Side-chain changes in a nanobody designed against ABC transporter family protein 91

The starting design is a 120-residue nanobody that sits against ABC transporter family protein 91 using its binding loops and adjoining framework. None of these binders was made or assayed, so all structures and outcomes are computed rather than measured. Numbering is sequential along each chain.

Target sequence: MLQVKQLQGGYGASKVLFGVDLDIATRQVVSLIGRNGMGKTTTVKTIMGMLATQGGSILLDGQPIEGHAPHRIAQLGIGLVPEGRRVFGSLSVEENLIATARNTRAGWHVGRVFDLFPRLKERRAQSARTLSGGEQQMLAVGRALLINPRLLILDEATEGLAPLIRQEIWNCLRRLKEEGQTILVIDKNLKEMATLVDRHHVLEKGRVVWQGSPAELAAQPELAQRYLGV

Starting design: QLQLVESGGGLVQPGGSLRLSCAASGFIFSNDPMAWVRQPHGKGLEYIATINLDGDLAHYSDSVKGRFTISRDNAKNTLYLQMNSLKPEDTAMYYCARLSVDFWSKDEYKGQGTQVTVSS

Predicted starting complex, target first:
Amino acid sequence: MLQVKQLQGGYGASKVLFGVDLDIATRQVVSLIGRNGMGKTTTVKTIMGMLATQGGSILLDGQPIEGHAPHRIAQLGIGLVPEGRRVFGSLSVEENLIATARNTRAGWHVGRVFDLFPRLKERRAQSARTLSGGEQQMLAVGRALLINPRLLILDEATEGLAPLIRQEIWNCLRRLKEEGQTILVIDKNLKEMATLVDRHHVLEKGRVVWQGSPAELAAQPELAQRYLGV
Amino acid sequence: QLQLVESGGGLVQPGGSLRLSCAASGFIFSNDPMAWVRQPHGKGLEYIATINLDGDLAHYSDSVKGRFTISRDNAKNTLYLQMNSLKPEDTAMYYCARLSVDFWSKDEYKGQGTQVTVSS
Repeated sequence: MLQVKQLQGGYGASKVLFGVDLDIATRQVVSLIGRNGMGKTTTVKTIMGMLATQGGSILLDGQPIEGHAPHRIAQLGIGLVPEGRRVFGSLSVEENLIATARNTRAGWHVGRVFDLFPRLKERRAQSARTLSGGEQQMLAVGRALLINPRLLILDEATEGLAPLIRQEIWNCLRRLKEEGQTILVIDKNLKEMATLVDRHHVLEKGRVVWQGSPAELAAQPELAQRYLGV
Repeated sequence: QLQLVESGGGLVQPGGSLRLSCAASGFIFSNDPMAWVRQPHGKGLEYIATINLDGDLAHYSDSVKGRFTISRDNAKNTLYLQMNSLKPEDTAMYYCARLSVDFWSKDEYKGQGTQVTVSS
């Protein structure tokens, strides 16, 4: 599905990625984990075309995608739930969902999103600006699903949310995995990821320094302490 | 340079019809959701119709549902609003809006608008 090979990148002269390697097989759920400031969001921005690559390659099913504009990356079927609950505040809940919806007959459609998040259904005519932060994040997840993505990326999608709301989003991801969705998860919650993720990638100072299963990570607690601060 | 140019507004009697057009340039039109937004004099903006990239899904505000139809022609880079059974409360400046799908920024760009006046 996605192959990131020796990816280099950063912000002008400030280099952040020093050769990131990341592989995601179709129907696989993988993580990119690490302390804040180690290049996780920069990696996602570079994959999504928001930041120009400074070296290496990004392949989607064998086709290079580095250098494409963000709308081209989205057209290729890569969906993103960013940190920060990026909703169209001027639009209602339902308008936010419809705006990006694609190919809804055989996959995700507004009705399925409302079944997944009944709270959004109750507020379907409400302006997204007036939603709580947790409700806005549910809406952002629903929007990303409605493009019917080949690869779904979640960039710290539960950050700053109440525990009950975090649980709803993690439960959503488990349902998506059961349906065969390919997922890249960037998060810190190793407990929730242990039952979801097939493979961890540990990022340190712009490089992947370790990768393996959740069971292999659990067997080496010094890795979590050293690279993740747990 | 990104441009959205609305046209087709004017004066019409209650119960009448108008068709608004929006010519888009400076971006790949078929890649973005589009909307019609109206602003009655002295009031805030109201998003009245939204359409997806392919043009096969649309949403309408309750104030216009059943009377207005949004459509797009991606080959001609043009957005349309068919307005039927017009009422005096439909009097407003009507704007074409581009909704960026760039998830790191929410970017809503509007054109300069076309005035619709519904009056006896």

In the binder's third loop, CDR3, Phe103 rests on target Leu80 and Pro82, Trp104 on target Val44, Lys45, Met50 and Leu80, and Leu99 on target Phe88 and Leu91. Binder Pro33, Thr50 and His59 line the target helix bearing Glu95 and Ala99, while binder Ile28 and Asn31 meet target His71. Each round changes the binder and is compared with the parent sequence, the best design so far.

Round 1 makes S100K at a serine that only grazes target Phe88. The change is predicted to be harmless, but brings no gain and is not kept. Lysine also just brushes Phe88, which probably explains the tolerance, although binder Val101 and Phe103 gain some packing.

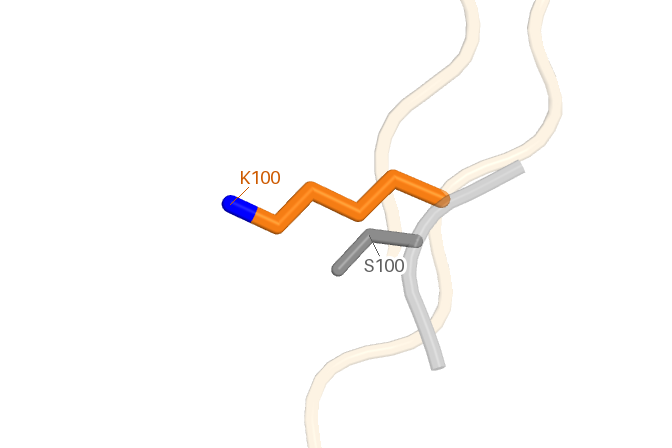
S100K is shown with the old side chain gray and the new one orange; target residues, blue in close-ups, are too distant to appear here. Here and below, any dashes link polar atoms that lie close in one sampled model; the text counts only contacts that most of the models share.

Round 2 tries N31D+F103H, replacing an asparagine hydrogen-bonded to target His71 and the ring lying on target Leu80 and Pro82. The variant ranks lower. It has no reliably modelled pose; polar histidine may suit the nonpolar patch poorly, but either change could be responsible.

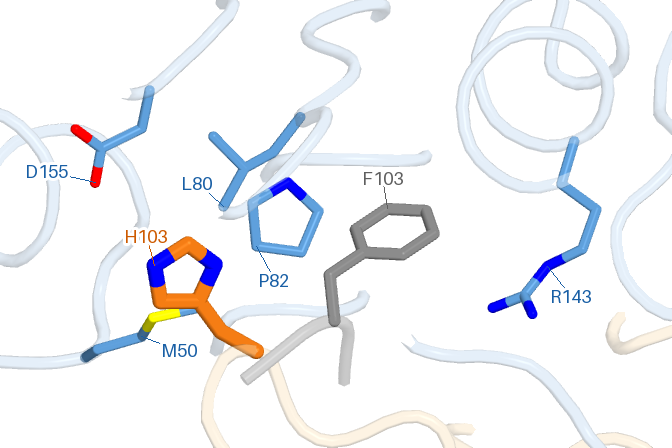
F103H is shown with target Met50, Leu80, Pro82, Arg143 and Asp155.

In round 3, T50Y+F103W alters the threonine touching target Ala99 and the same phenylalanine. The pair is predicted to destabilize the complex. The binder cannot be placed with confidence, so crowding by either larger side chain is only a possibility.

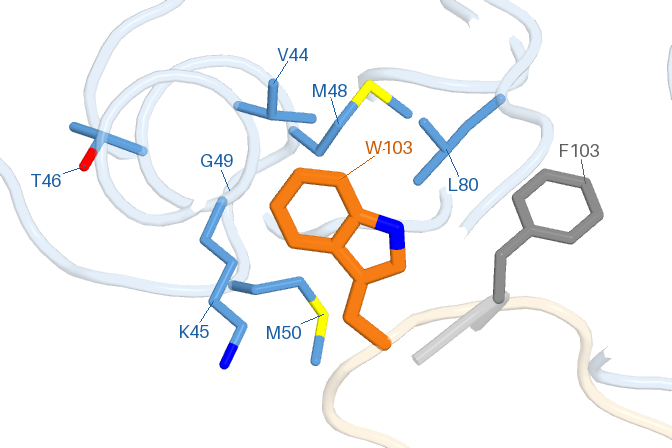
F103W, laid onto the parent's pose, is shown with target Val44, Lys45, Met48, Met50 and Leu80.

Round 4, H59Y+F103V, replaces the histidine lying against target Glu94, Glu95 and Ile98, together with Phe103 on its nonpolar patch. These changes are expected to reduce affinity. The pose is again uncertain. Valine may be too small to replace the ring, though its effect is not isolated.

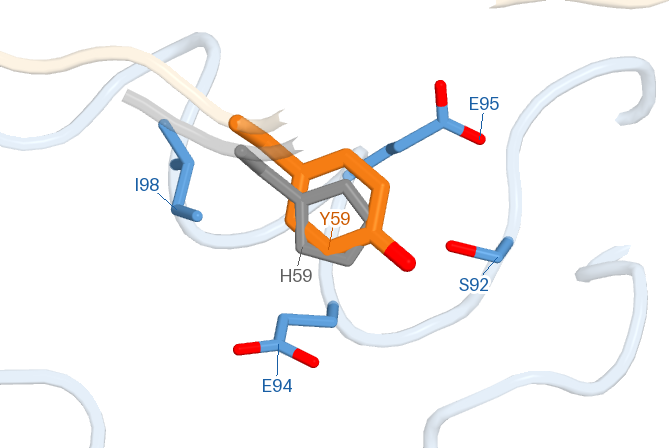
H59Y is shown with target Ser92, Glu94, Glu95 and Ile98.

Round 5 introduces D107T at an aspartate with no lasting target contact. The modelled interaction gets stronger, and the change is carried forward. Threonine packs against target Phe88, and binder Glu108 gains a hydrogen bond to the backbone of target Gly89. A neutral side chain with a methyl group plausibly suits the aromatic surface better than a carboxylate does.

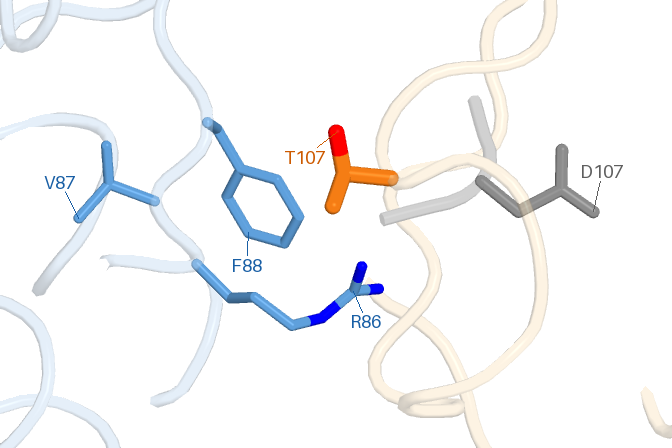
D107T is shown with target Arg86, Val87 and Phe88.

Round 6 tests F103Y, where phenylalanine contacts target Leu80 and Pro82 and makes a backbone hydrogen bond to target Arg86. The variant ranks about level, and the parent sequence stands. Tyrosine keeps the packing, reaches target Lys45 and Met50, and hydrogen-bonds to target Asp155. Losing the Arg86 bond and stripping water from the hydroxyl may offset these gains.

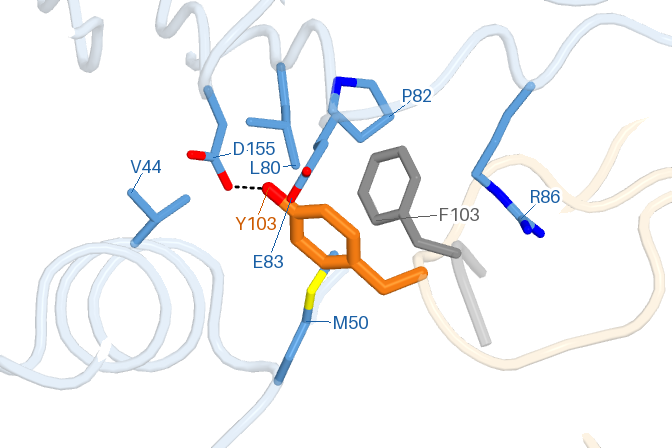
F103Y, with the old binder laid onto the new pose, is shown with target Met50, Leu80, Pro82, Arg86 and Asp155.

Round 7 places S100I at the serine skimming target Phe88. The change is predicted to be harmful. Isoleucine itself hardly meets the target. Binder Val101 gains packing and Phe103 shifts its contacts, but the Thr107 and Glu108 interactions from round 5 disappear. Since the long lysine is tolerated in the earlier parent, branching near the backbone is a likelier cause than size.

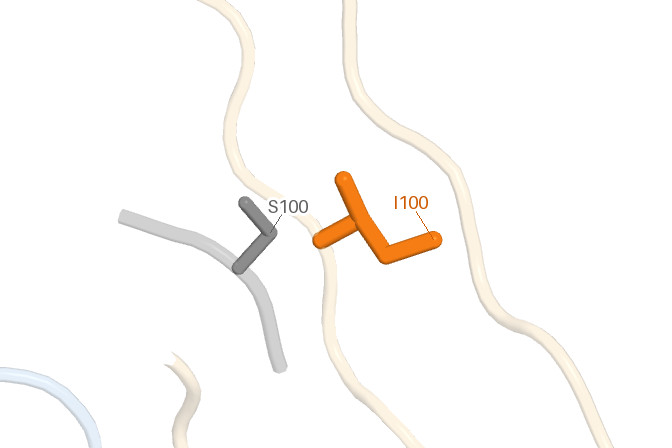
S100I is shown with no target residue near enough to draw.

In round 8, V101N replaces a valine in glancing contact with target Thr100. The variant ranks higher and becomes the parent sequence. Asparagine only brushes target Thr100 and Arg143, while binder Trp104 gains target Met48. Binder Asn31 loses its bond to target His71, and Leu57 loosens from target Ala101. An amide may suit these polar surroundings, but the contacts do not clearly explain the gain.

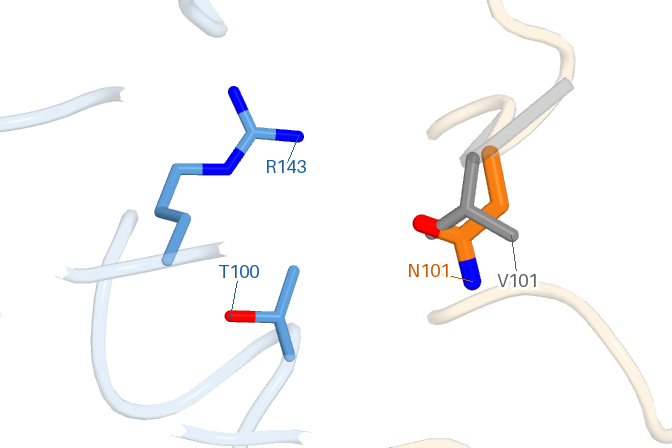
V101N is shown with target Thr100 and Arg143.

Round 9 makes F103L, where the ring now rests on target Leu80 and the backbone bonds to target Arg86. The modelled interaction gets weaker. Leucine retains the packing but not the bond, and binder Glu108 loses contact with target Phe88. Given that tyrosine is tolerated, a flat six-membered ring seems to matter beyond hydrophobicity alone.

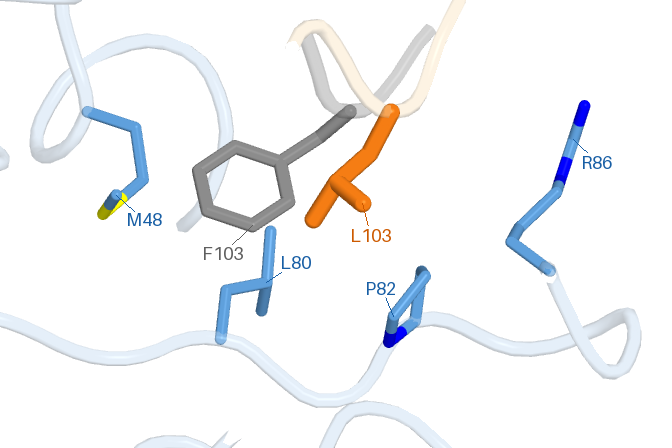
F103L is shown with target Met48, Leu80, Pro82 and Arg86.

Round 10, L57V, shortens a leucine that lightly touches target Ile98 and Ala101. This is expected to reduce affinity greatly. Valine grazes target Ile98 and Asn103, and binder Thr50 picks up target Leu91; such small differences do not account for the drop.

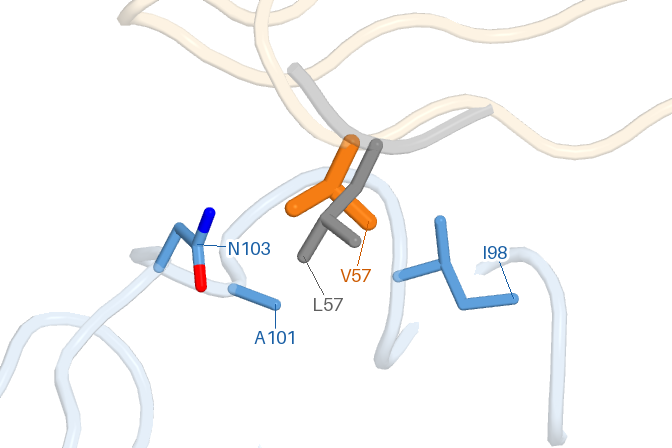
L57V is shown with target Ile98, Ala101 and Asn103.

In round 11, K106G removes a lysine that lies along target Arg86, Val87 and Phe88, near the like charge of target Arg143. The predicted effect is about neutral, and lysine stays. Glycine scarcely reaches Val87 and Phe88, and binder Asp102 and Ser105 lose backbone bonds to Arg86. Relief of repulsion and added packing by binder Phe103 may compensate.

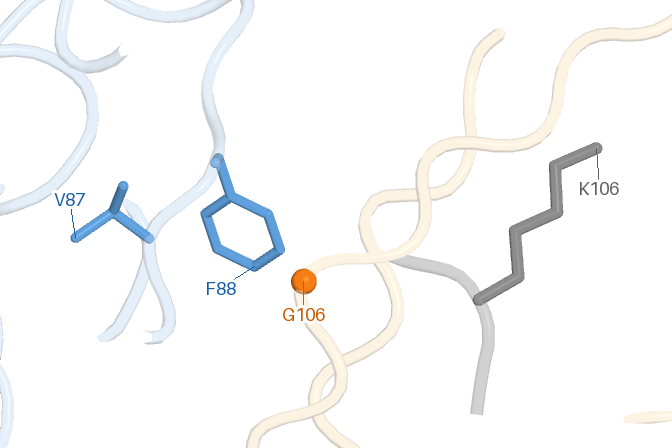
K106G, with the old binder laid onto the new pose, is shown with target Val87 and Phe88.

Round 12 applies H59Y+L99Y. The histidine contacts target Glu94, Glu95 and Ile98, hydrogen-bonding to Glu95, and the leucine sits on target Phe88 and Leu91. Together the changes are predicted to stabilize the complex, and both are kept. Each tyrosine retains its predecessor's packing partners. Binder Thr50 takes over the bond to Glu95 and binder Pro33 reaches Phe88, which may outweigh the loss of CDR3 backbone bonds to target Arg86. This round alone cannot credit either change.

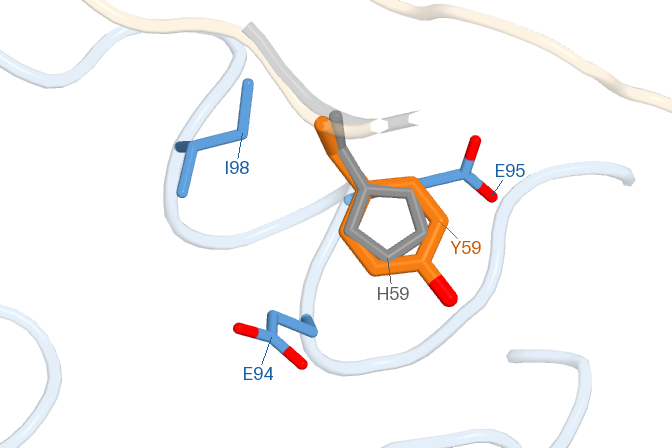
H59Y is shown with target Glu94, Glu95 and Ile98.

Round 13, Y99L, returns the tyrosine on target Phe88 and Leu91 to leucine while keeping binder Tyr59. The variant ranks far lower. Leucine touches the same partners and some bonds to target Arg86 return, but packing is lost between binder Pro33, Thr50 and Phe103 and target Phe88, Glu95 and Met48, respectively. Tyr99 therefore probably drives the preceding gain, perhaps by seating the surrounding interface.

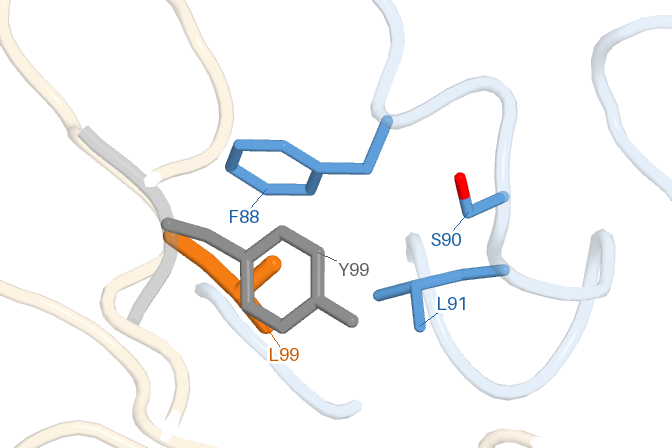
Y99L is shown with target Phe88, Ser90 and Leu91.

Round 14 tests T50R at the threonine that hydrogen-bonds to target Glu95 and touches target Ile98. The modelled interaction gets much weaker. Arginine forms a salt bridge with Glu95 and contacts target Leu91, yet binder Pro33, Tyr59 and Phe103 lose target Phe88, Glu94 and Met48, respectively. Its bulk probably shifts the binder at a cost that the new contacts cannot repay.

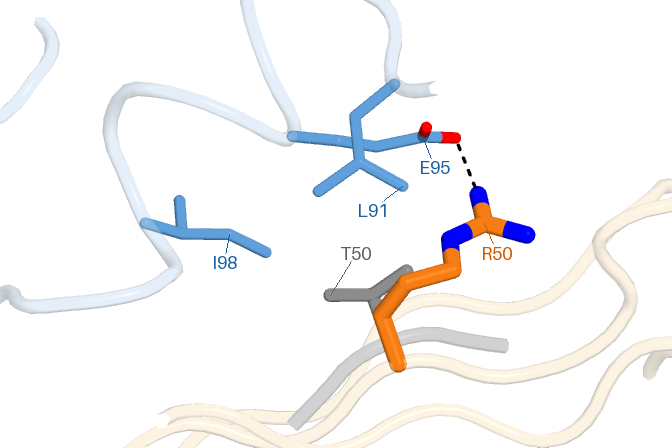
T50R is shown with target Leu91, Glu95 and Ile98.

Round 15, K106D, reverses the charge of the lysine lying on target Arg86, Val87 and Phe88 near Arg143. The change is predicted to destabilize the complex. Aspartate hydrogen-bonds to the Val87 backbone but no longer packs against Arg86, and binder Trp104 loses its backbone bond to that arginine. Because glycine is tolerated, the likely cause is aspartate disturbing the loop rather than the absence of lysine.

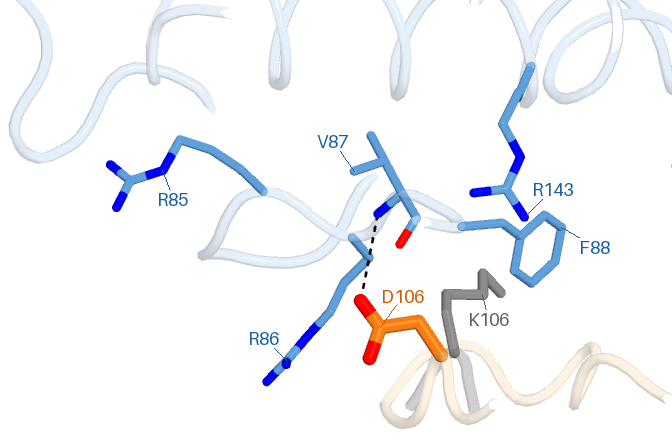
K106D is shown with target Arg85, Arg86, Val87, Phe88 and Arg143.

The best design overall carries H59Y+L99Y+V101N+D107T, ranks far higher than the start and has a confidently predicted interface.

Final design: QLQLVESGGGLVQPGGSLRLSCAASGFIFSNDPMAWVRQPHGKGLEYIATINLDGDLAYYSDSVKGRFTISRDNAKNTLYLQMNSLKPEDTAMYYCARYSNDFWSKTEYKGQGTQVTVSS

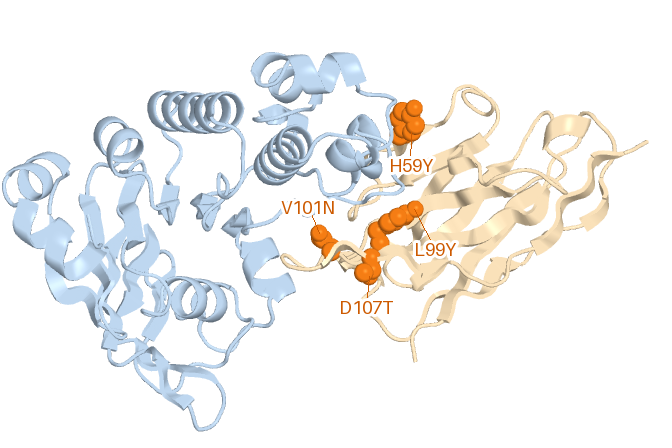
The final complex is shown with the target pale blue, the binder pale orange and side chains that differ from the start as orange spheres.

The predictions favor an aromatic CDR3 against this target: tyrosine at binder position 99 on target Phe88 and Leu91, and phenylalanine or tyrosine at 103 on target Leu80, beside the extensively packed but unvaried Trp104. Elsewhere in the binder they favor a compact threonine at 50 facing target Glu95, threonine over aspartate at 107 and, for less clear reasons, asparagine at 101 and leucine at 57. Tyr59 fits against the target helix without a demonstrated benefit of its own. They disfavor arginine at binder position 50, valine at 57, leucine at 99 or 103, isoleucine at 100 and aspartate at 106, even where the change adds a salt bridge or hydrogen bond.